The target is an anti-sigma factor antagonist from Chloroflexota, possibly a single domain of the full protein. The site is a largely helical surface with adjoining loops, where nonpolar side chains lie among polar and charged ones. The binder is an 88-residue helical minibinder. All structures and binding effects described here are predictions, and none has been measured.

Target sequence: MIEVNVAQQGQVAVITVVGRVDSNTASEFDASLTGVIDKGTTQIVVDLSAVNYMSSAGLRVLVSALQKVQRVSGDVRLVQPTERVQEIIEMSGMDTIFQIFSTQVAATNSYTN

Starting binder: SLLKKFKELMKKFAESKGVDVENEEELEEFFENAPSENLEDFEKIEKEFGGLTKVEKIFLRIMMLSADLEEMDEEDFEFFMKLLKELQ

A model of the two together, with the target as the first chain:
């Protein structure tokens, strides 16, 4: 089971994900991100602090969303991945393509400059 | 296939820790709940199977940390292998 909450803060969409992101729930995660992008939002923050499990399907959703918005000078910025997700990001080199923040406020503020 | 070899290595690692690898629920739960520290001695099993490149070892570790046994398919495997090669 997954919860995806979307909060619009000006031009930034803050997406908070709660629970397990696996092959059964990744499509719902993808649909939420795609829905935000389709409405024209290109500045995205994804809060992963309450994600207790992230499969490769969920990681693919994140990379795909990044690729979509970068075409129009947008970005996907991440908040507080769990220790295991953080380790995956670092060992894969994904920290060279995602900006990672400790709080939603820091991530959201990163877009105002 | 290389994906099949990776899944076999993960099962052998779990078996070495006392997991019943024929019980799919127990096997998945092992990787989901194991602390990262408990997965650190995997290198001994890697050496037994030899012949993995640096990128392949990284991806195998990623599969272990994300518990991708049953749900990883060949299309996703190729996607991530390509990505890892570009980032390394």
């Amino acid at each position: 089971m997954i919860e995806v909450n979307v909060a619009q803060q000006g031009q930034v969409a803050v997406i908070t994900v709660v629970g397990r992101v696996d092959s059964n729930t990744a499509s719902e995660f993808d649909a939420s991100l795609t829905g935000v992008i389709d409405k024209g939002t290109t500045q995205i923050v994804v809060d992963l602090s309450a994600v207790n499990y992230m499969s490769s399907a969920g990681l693919r959703v994140l990379v795909s969303a990044l690729q979509k918005v970068q075409r129009v000078s947008g970005d996907v910025r991440l908040v507080q991945p769990t220790e295991r997700v953080q380790e995956i990001i670092e060992m894969s080199g994904m920290d060279t393509i995602f900006q990672i923040f400790s709080t939603q406020v820091a991530a959201t503020n990163s877009y105002t400059n | 296939s290389l994906l099949k070899k990776f899944k076999e290595l993960m099962k052998k690692f779990a078996e070495s820790k006392g997991v019943d690898v024929e019980n799919e629920e127990e096997l998945e739960e092992f990787f989901e709940n194991a602390p990262s520290e408990n997965l650190e001695d995997f290198e001994k099993i890697e050496k037994e199977f030899g012949g993995l490149t640096k990128v392949e070892k990284i991806f195998l570790r990623i599969m272990m940390l994300s518990a991708d046994l049953e749900e990883m398919d060949e299309e996703d495997f190729e996607f991530f292998m390509k990505l890892l090669k570009e980032l390394q």

In the starting model, binder helix 4 lies against target Ile88, Met91 and Ser92, while helix 5 covers Leu59, Arg60, Val63 and Met94. Each mutant is built on and compared with the baseline, the best design up to that point.

## Mutant 1

S66T, D76E and L83D together are predicted to be beneficial, and this mutant becomes the baseline. In helix 4, Thr66 keeps serine's backbone hydrogen bond to target Tyr53 and its packing on Ser55, and also reaches Ile88, plausibly through its extra methyl group. In helix 5, Glu76 preserves the salt bridge to target Arg60, while position 83 trades target Val63 for the more polar Gln67. Binder helix 2 loses contacts with target Arg20, Tyr53 and Arg84. No single mutation can be credited.

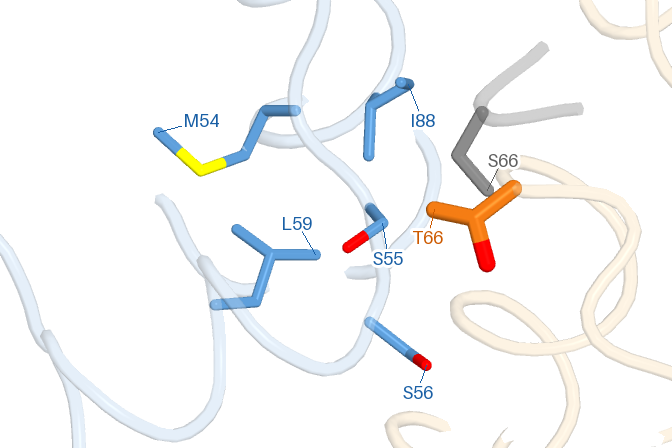
S66T near target Ser55 and Ile88, with the old side chain gray, the new one orange and target residues blue. Each close-up shows one of several predicted models, with close polar atoms joined by dashes; the text follows the consensus of the predictions, so the two can differ.

## Mutant 2

With F42R, L65F and F80P, predicted binding is greatly reduced, so the baseline stays. No reliable pose emerges. Binder Leu65 packs on target Ile88, Met91 and Ser92, where a ring may not fit. Proline removes Phe80's packing on target Leu59, Arg60 and Val63 and probably disrupts helix 5. Phe42 has no stable target contact to lose.

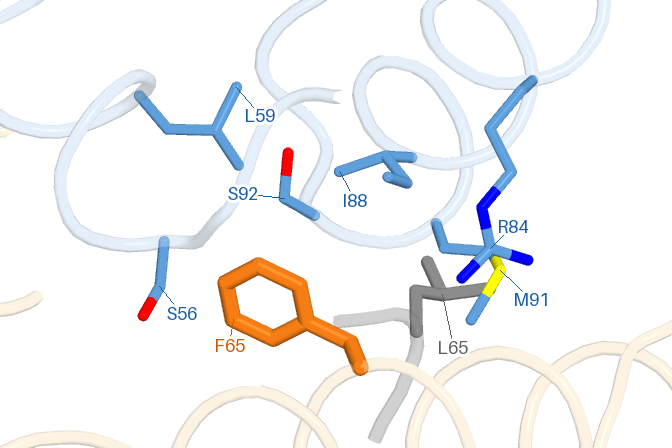
L65F beside target Ile88, Met91 and Ser92.

## Mutant 3

I62L with L87V is predicted to be neutral and is not kept. Binder position 62 moves from target Ser56, Leu59 and Met94 to Ser92. Val87 retains target Leu66 and Gln67 but exchanges Gln70 for Ile97. Both side chains remain branched and nonpolar, which may explain the tolerance.

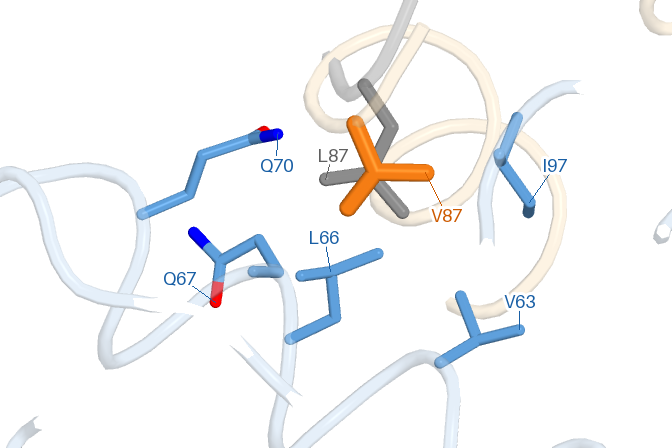
L87V among target Leu66, Gln67, Gln70 and Ile97.

## Mutant 4

The calculation disfavors P35L with L87M, and the pair is dropped. Binder loop position 35 switches from target Arg84 to Met91. Met87 touches only target Gln67, giving up Leu66 and Gln70, so an unbranched chain may fill this spot less well. Losing proline could also loosen the loop.

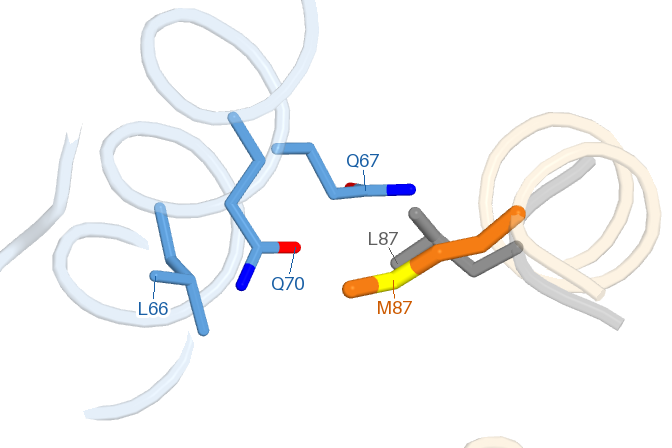
L87M near target Leu66, Gln67 and Gln70, with the old binder laid onto the new pose.

## Mutant 5

S36G, F80K and D83N are predicted to be strongly deleterious and are discarded. The complex cannot be modelled with confidence. Gly36 lacks the hydroxyl that serine offers target Glu87, and Asn83 removes the charge beside target Gln67. Lys80 is a likely problem, since it puts a positive charge by target Arg60 in place of a well-packed ring.

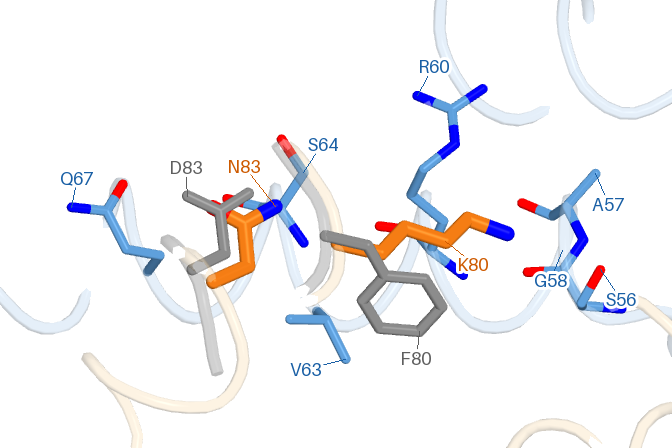
F80K and D83N near target Arg60, Val63 and Gln67, laid onto the baseline pose.

## Mutant 6

The mutant carrying S36R, R61G and I62A is predicted to bind far more weakly and is set aside. Its placement is uncertain. Arg36 could in principle pair with target Glu87, but helix 4 gives up the side chains that pack on target Ser92 (Arg61) and on Leu59 and Met94 (Ile62). Glycine may also destabilize the helix.

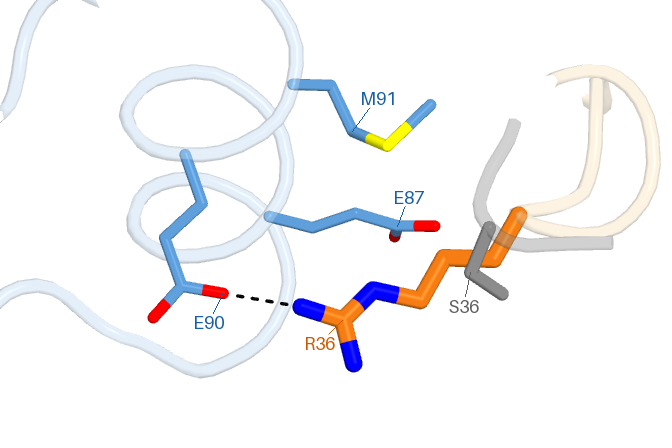
S36R near target Glu87 and Met91.

## Mutant 7

Predicted binding is improved by E32Q, L39E and I58M, which form the new baseline. Binder position 32 has no lasting target contact before or after. Glu39, in helix 3, only grazes target Met91 where leucine packed, and Met58 sits on target Met94 as isoleucine did. Elsewhere, binder Phe42 now packs on Met91 and Thr66 on target Ser56. The gain may come from this resettling, as the mutated residues add no contacts themselves.

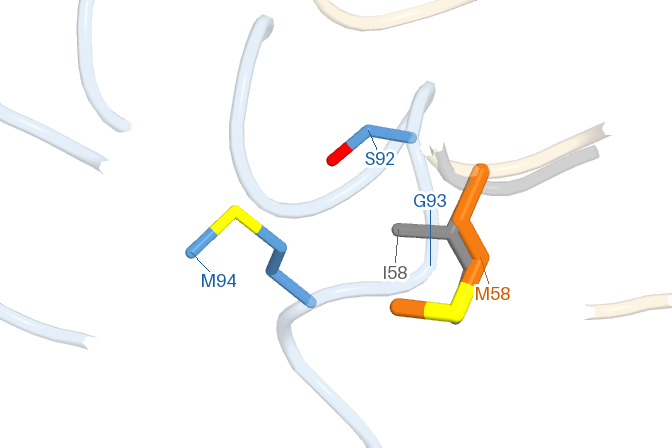
I58M beside target Ser92, Gly93 and Met94.

## Mutant 8

A34G with I62M is predicted to be deleterious, leaving the baseline in place. Gly34 loses alanine's faint contact with target Arg84, while Met62 meets the same target residues as isoleucine: Ser56, Leu59 and Met94. Other contacts show both gains and a loss, and do not explain the result. Both new residues are more flexible, which may carry a cost.

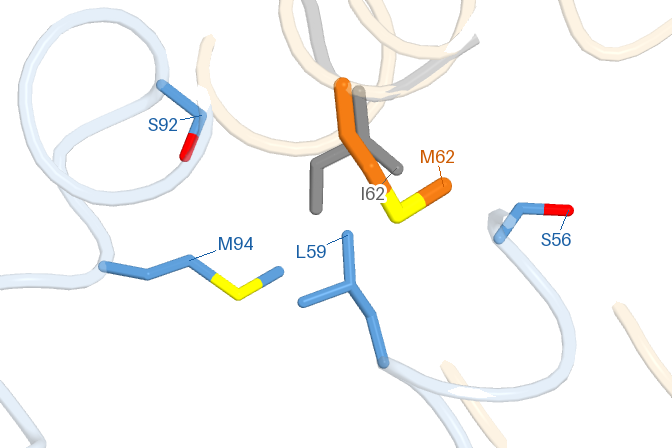
I62M against target Ser56, Leu59 and Met94.

## Mutant 9

A34Y, R61M and L65G are heavily disfavored by the calculation and go no further. No dependable pose is found. In the baseline, binder Arg61 hydrogen bonds to the backbone of target Met91, which a methionine side chain cannot do. Gly65 removes leucine's packing on target Ile88, Met91 and Ser92, and Tyr34 adds bulk near target Arg84.

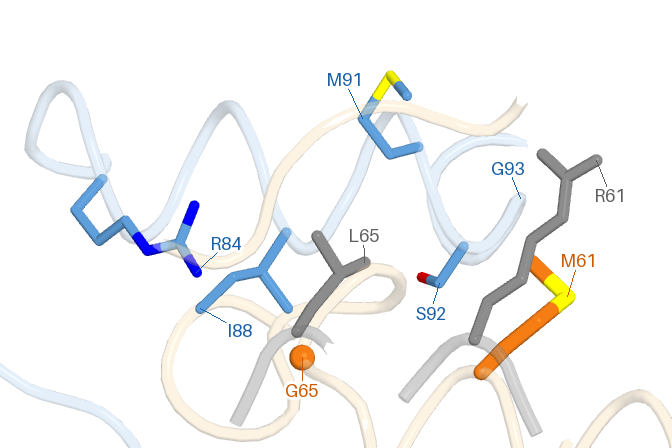
L65G and R61M near target Ile88, Met91 and Ser92, laid onto the baseline pose.

## Mutant 10

L9M, M58I and D83F sharply reduce predicted binding and are not adopted. The pose shifts. Binder position 9, in helix 1, stays off the interface, and position 58 moves from target Met94 to Met91. Phe83 leaves target Gln67 for the nonpolar Val63, Met94 and Ile97, while binder Phe42 and Arg61 lose their baseline contacts. Because earlier baselines accommodate Ile58, the new ring is the likelier cause, perhaps by pulling the binder out of register.

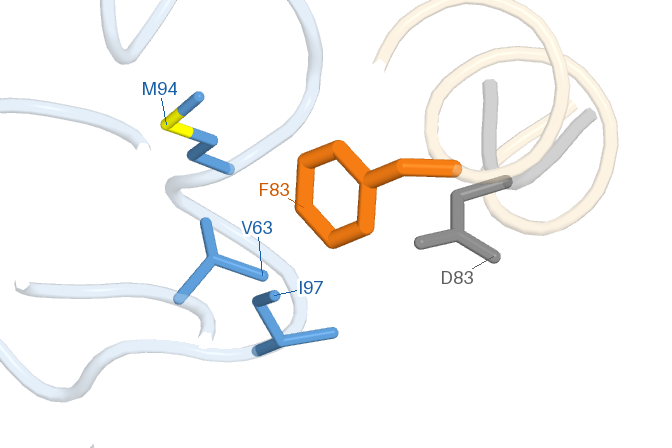
D83F near target Val63, Met94 and Ile97, with the old binder laid onto the new pose.

## Mutant 11

For I62A, E71Q and L87G, predicted binding is much reduced, and the baseline stands. The binder has no well-defined placement. Ala62 and Gly87 strip nonpolar bulk from helices 4 and 5, opposite target Leu59 and Leu66 respectively. Gln71 neutralizes a loop glutamate that hydrogen bonds to target Ser23, Ser55 and Ser56.

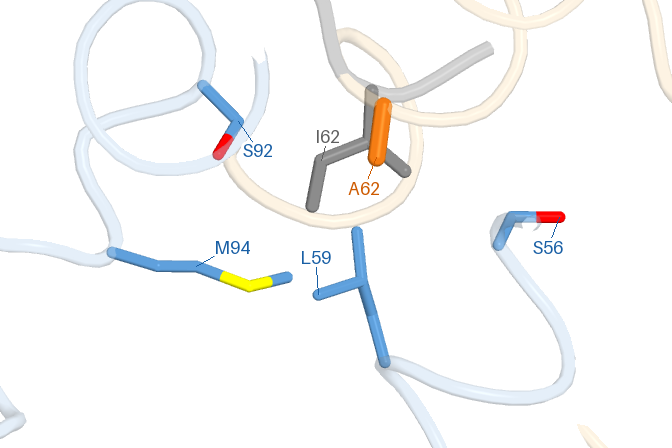
I62A facing target Ser56, Leu59 and Met94.

## Mutant 12

Combining I62S, L65R and D68Y is predicted to be highly deleterious, and none is retained. The model gives no trustworthy complex. Binder Ser62 and Arg65 bring a hydroxyl and a charge to the nonpolar patch of target Leu59, Ile88 and Met91, where burying them is probably costly. Tyr68 replaces a compact loop aspartate that hydrogen bonds to target Ser56.

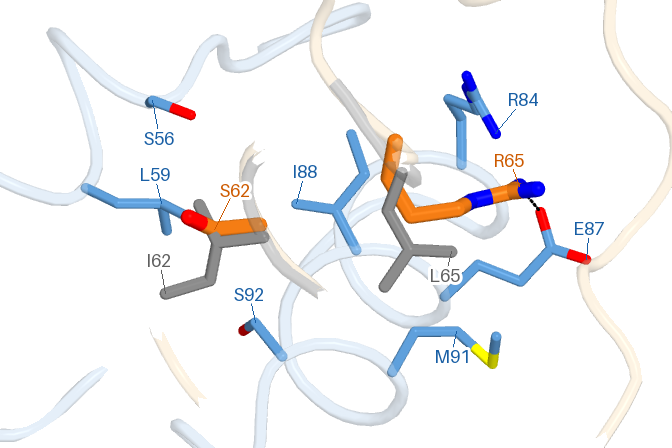
L65R and I62S near target Leu59, Ile88 and Met91.

## Mutant 13

Predicted binding is essentially unchanged by P35F and F79S, so the baseline is kept. Binder Pro35 only brushes target Glu87, and Phe35 does little more with Glu87 and Met91. Position 79 has no persistent target contact with either side chain. Both positions appear peripheral in this pose.

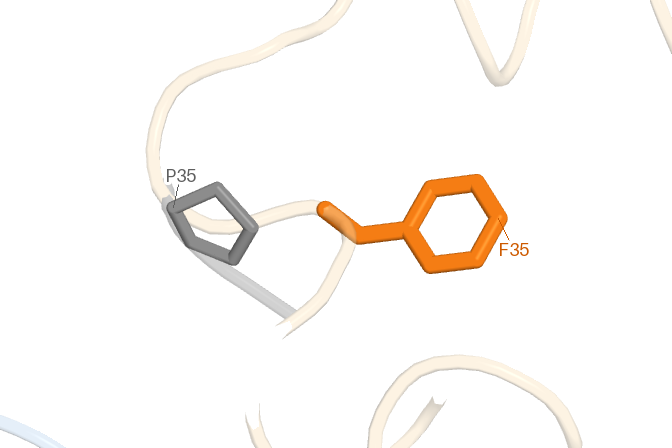
P35F, with the old binder laid onto the new pose and no target residue close enough to draw.

## Mutant 14

E76F, F80Y and E86T yield a binder predicted to bind much more weakly, which is not carried forward. No convincing pose results. Helix 5 loses the acids that form salt bridges, Glu76 with target Arg60 and Glu86 with target Arg71. Tyr80 also adds a hydroxyl near target Leu59 and Val63, where it may lack a partner.

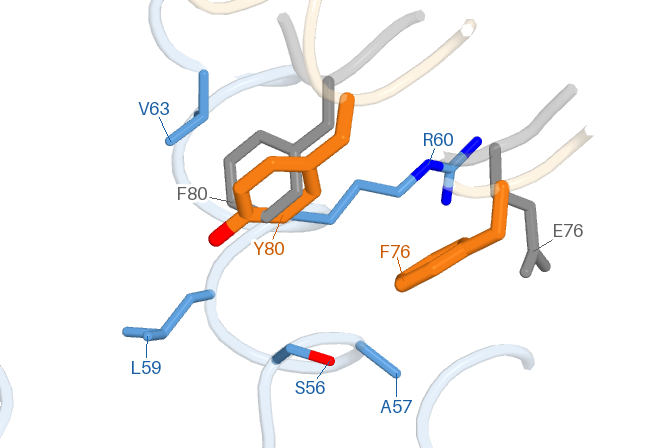
F80Y and E76F around target Leu59, Arg60 and Val63.

## Mutant 15

The calculation strongly disfavors R61Y, F80Y and L87D, and the baseline holds. The binding mode is unresolved. Tyr61 replaces the arginine that bonds to the backbone of target Met91, and Asp87 puts a charge where leucine packs on target Leu66. Tyr80 is again suspect, but is never tested alone.

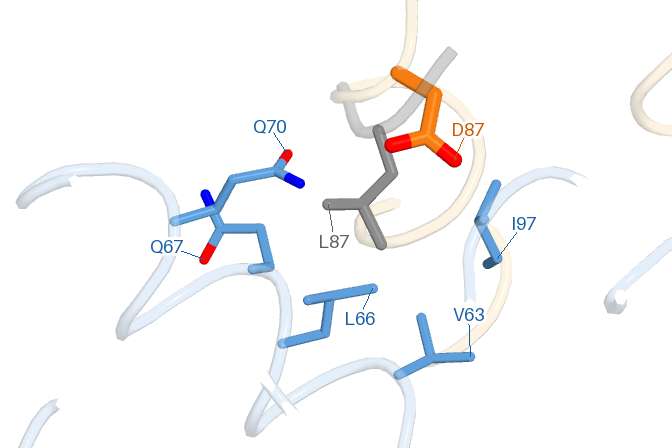
L87D near target Leu66, Gln67 and Gln70, laid onto the baseline pose.

## Mutant 16

S36E with F59L is predicted to bind more tightly and takes over as the baseline. Binder Ser36 has no stable target contact by this stage, whereas Glu36 packs on target Glu87 despite their like charges. Position 59, in helix 4, stays clear of the target, and binder Glu86 gains packing on target Gln67. These contacts do not readily explain the gain, and Leu59 may act within the binder's own fold.

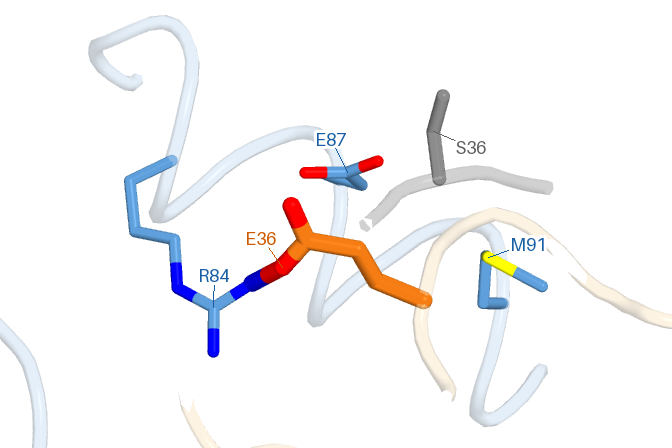
S36E near target Arg84, Glu87 and Met91.

## Mutant 17

E39D, F42Y and F80A are predicted to be deleterious and are left out. Binder Asp39 still skims target Met91, and Tyr42 packs there as phenylalanine did. Ala80 keeps target Arg60 but loses Leu59 and Val63. That lost packing is the likeliest cause, and a new salt bridge from binder Asp68 to Arg60 evidently does not compensate.

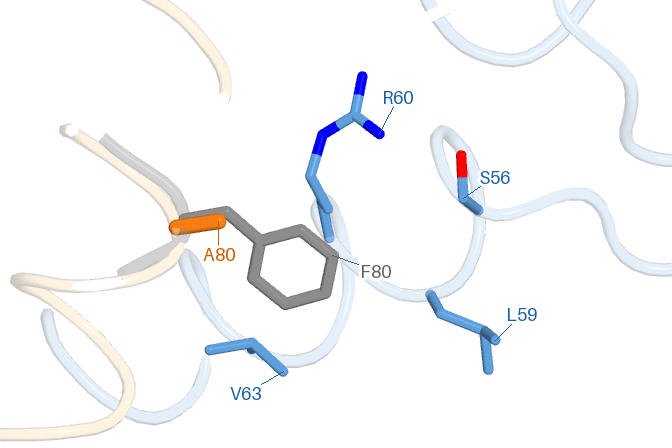
F80A opposite target Leu59, Arg60 and Val63.

## Best design and target preferences

Mutant 16 is the best overall, with a confidently modelled interface and predicted binding far better than at the start. It carries E32Q, S36E, L39E, I58M, F59L, S66T, D76E and L83D.

Final binder: SLLKKFKELMKKFAESKGVDVENEEELEEFFQNAPEENEEDFEKIEKEFGGLTKVEKMLLRIMMLTADLEEMDEEEFEFFMKDLKELQ

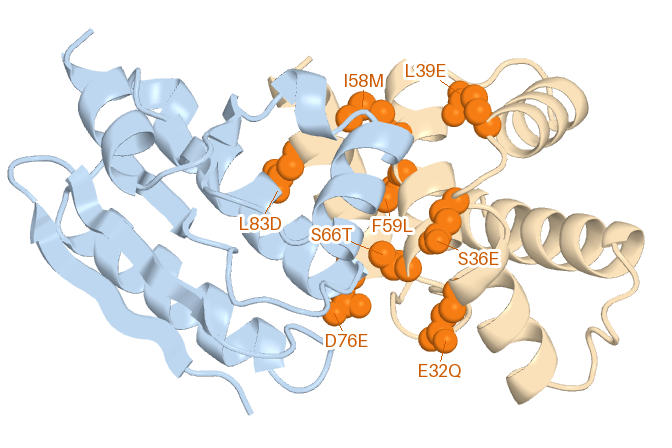
The final complex, with the target pale blue, the binder pale orange and side chains that differ from the start as orange spheres.

The predictions favor a nonpolar core on binder helices 4 and 5. Ile62 covers target Leu59 and Met94, Leu65 covers Ile88 and Met91, Phe80 covers Leu59 and Val63, and Leu87 covers Leu66. Branched aliphatic residues suit positions 62 and 87, where leucine and valine are tolerated as a pair. Binder Phe42, Met58 and Thr66 extend the packing.

Around this core, the favored designs place polar partners: binder Glu76 and Glu86 for target Arg60 and Arg71, Asp83 by Gln67, Asp68 by Ser56, and Arg61 by the Met91 backbone.

The calculations argue against tiny, polar or charged residues in the core, methionine at binder position 62 or 87, and a ring at 65 or 83. Every mutation was made alongside others, so these preferences are inferred from combinations.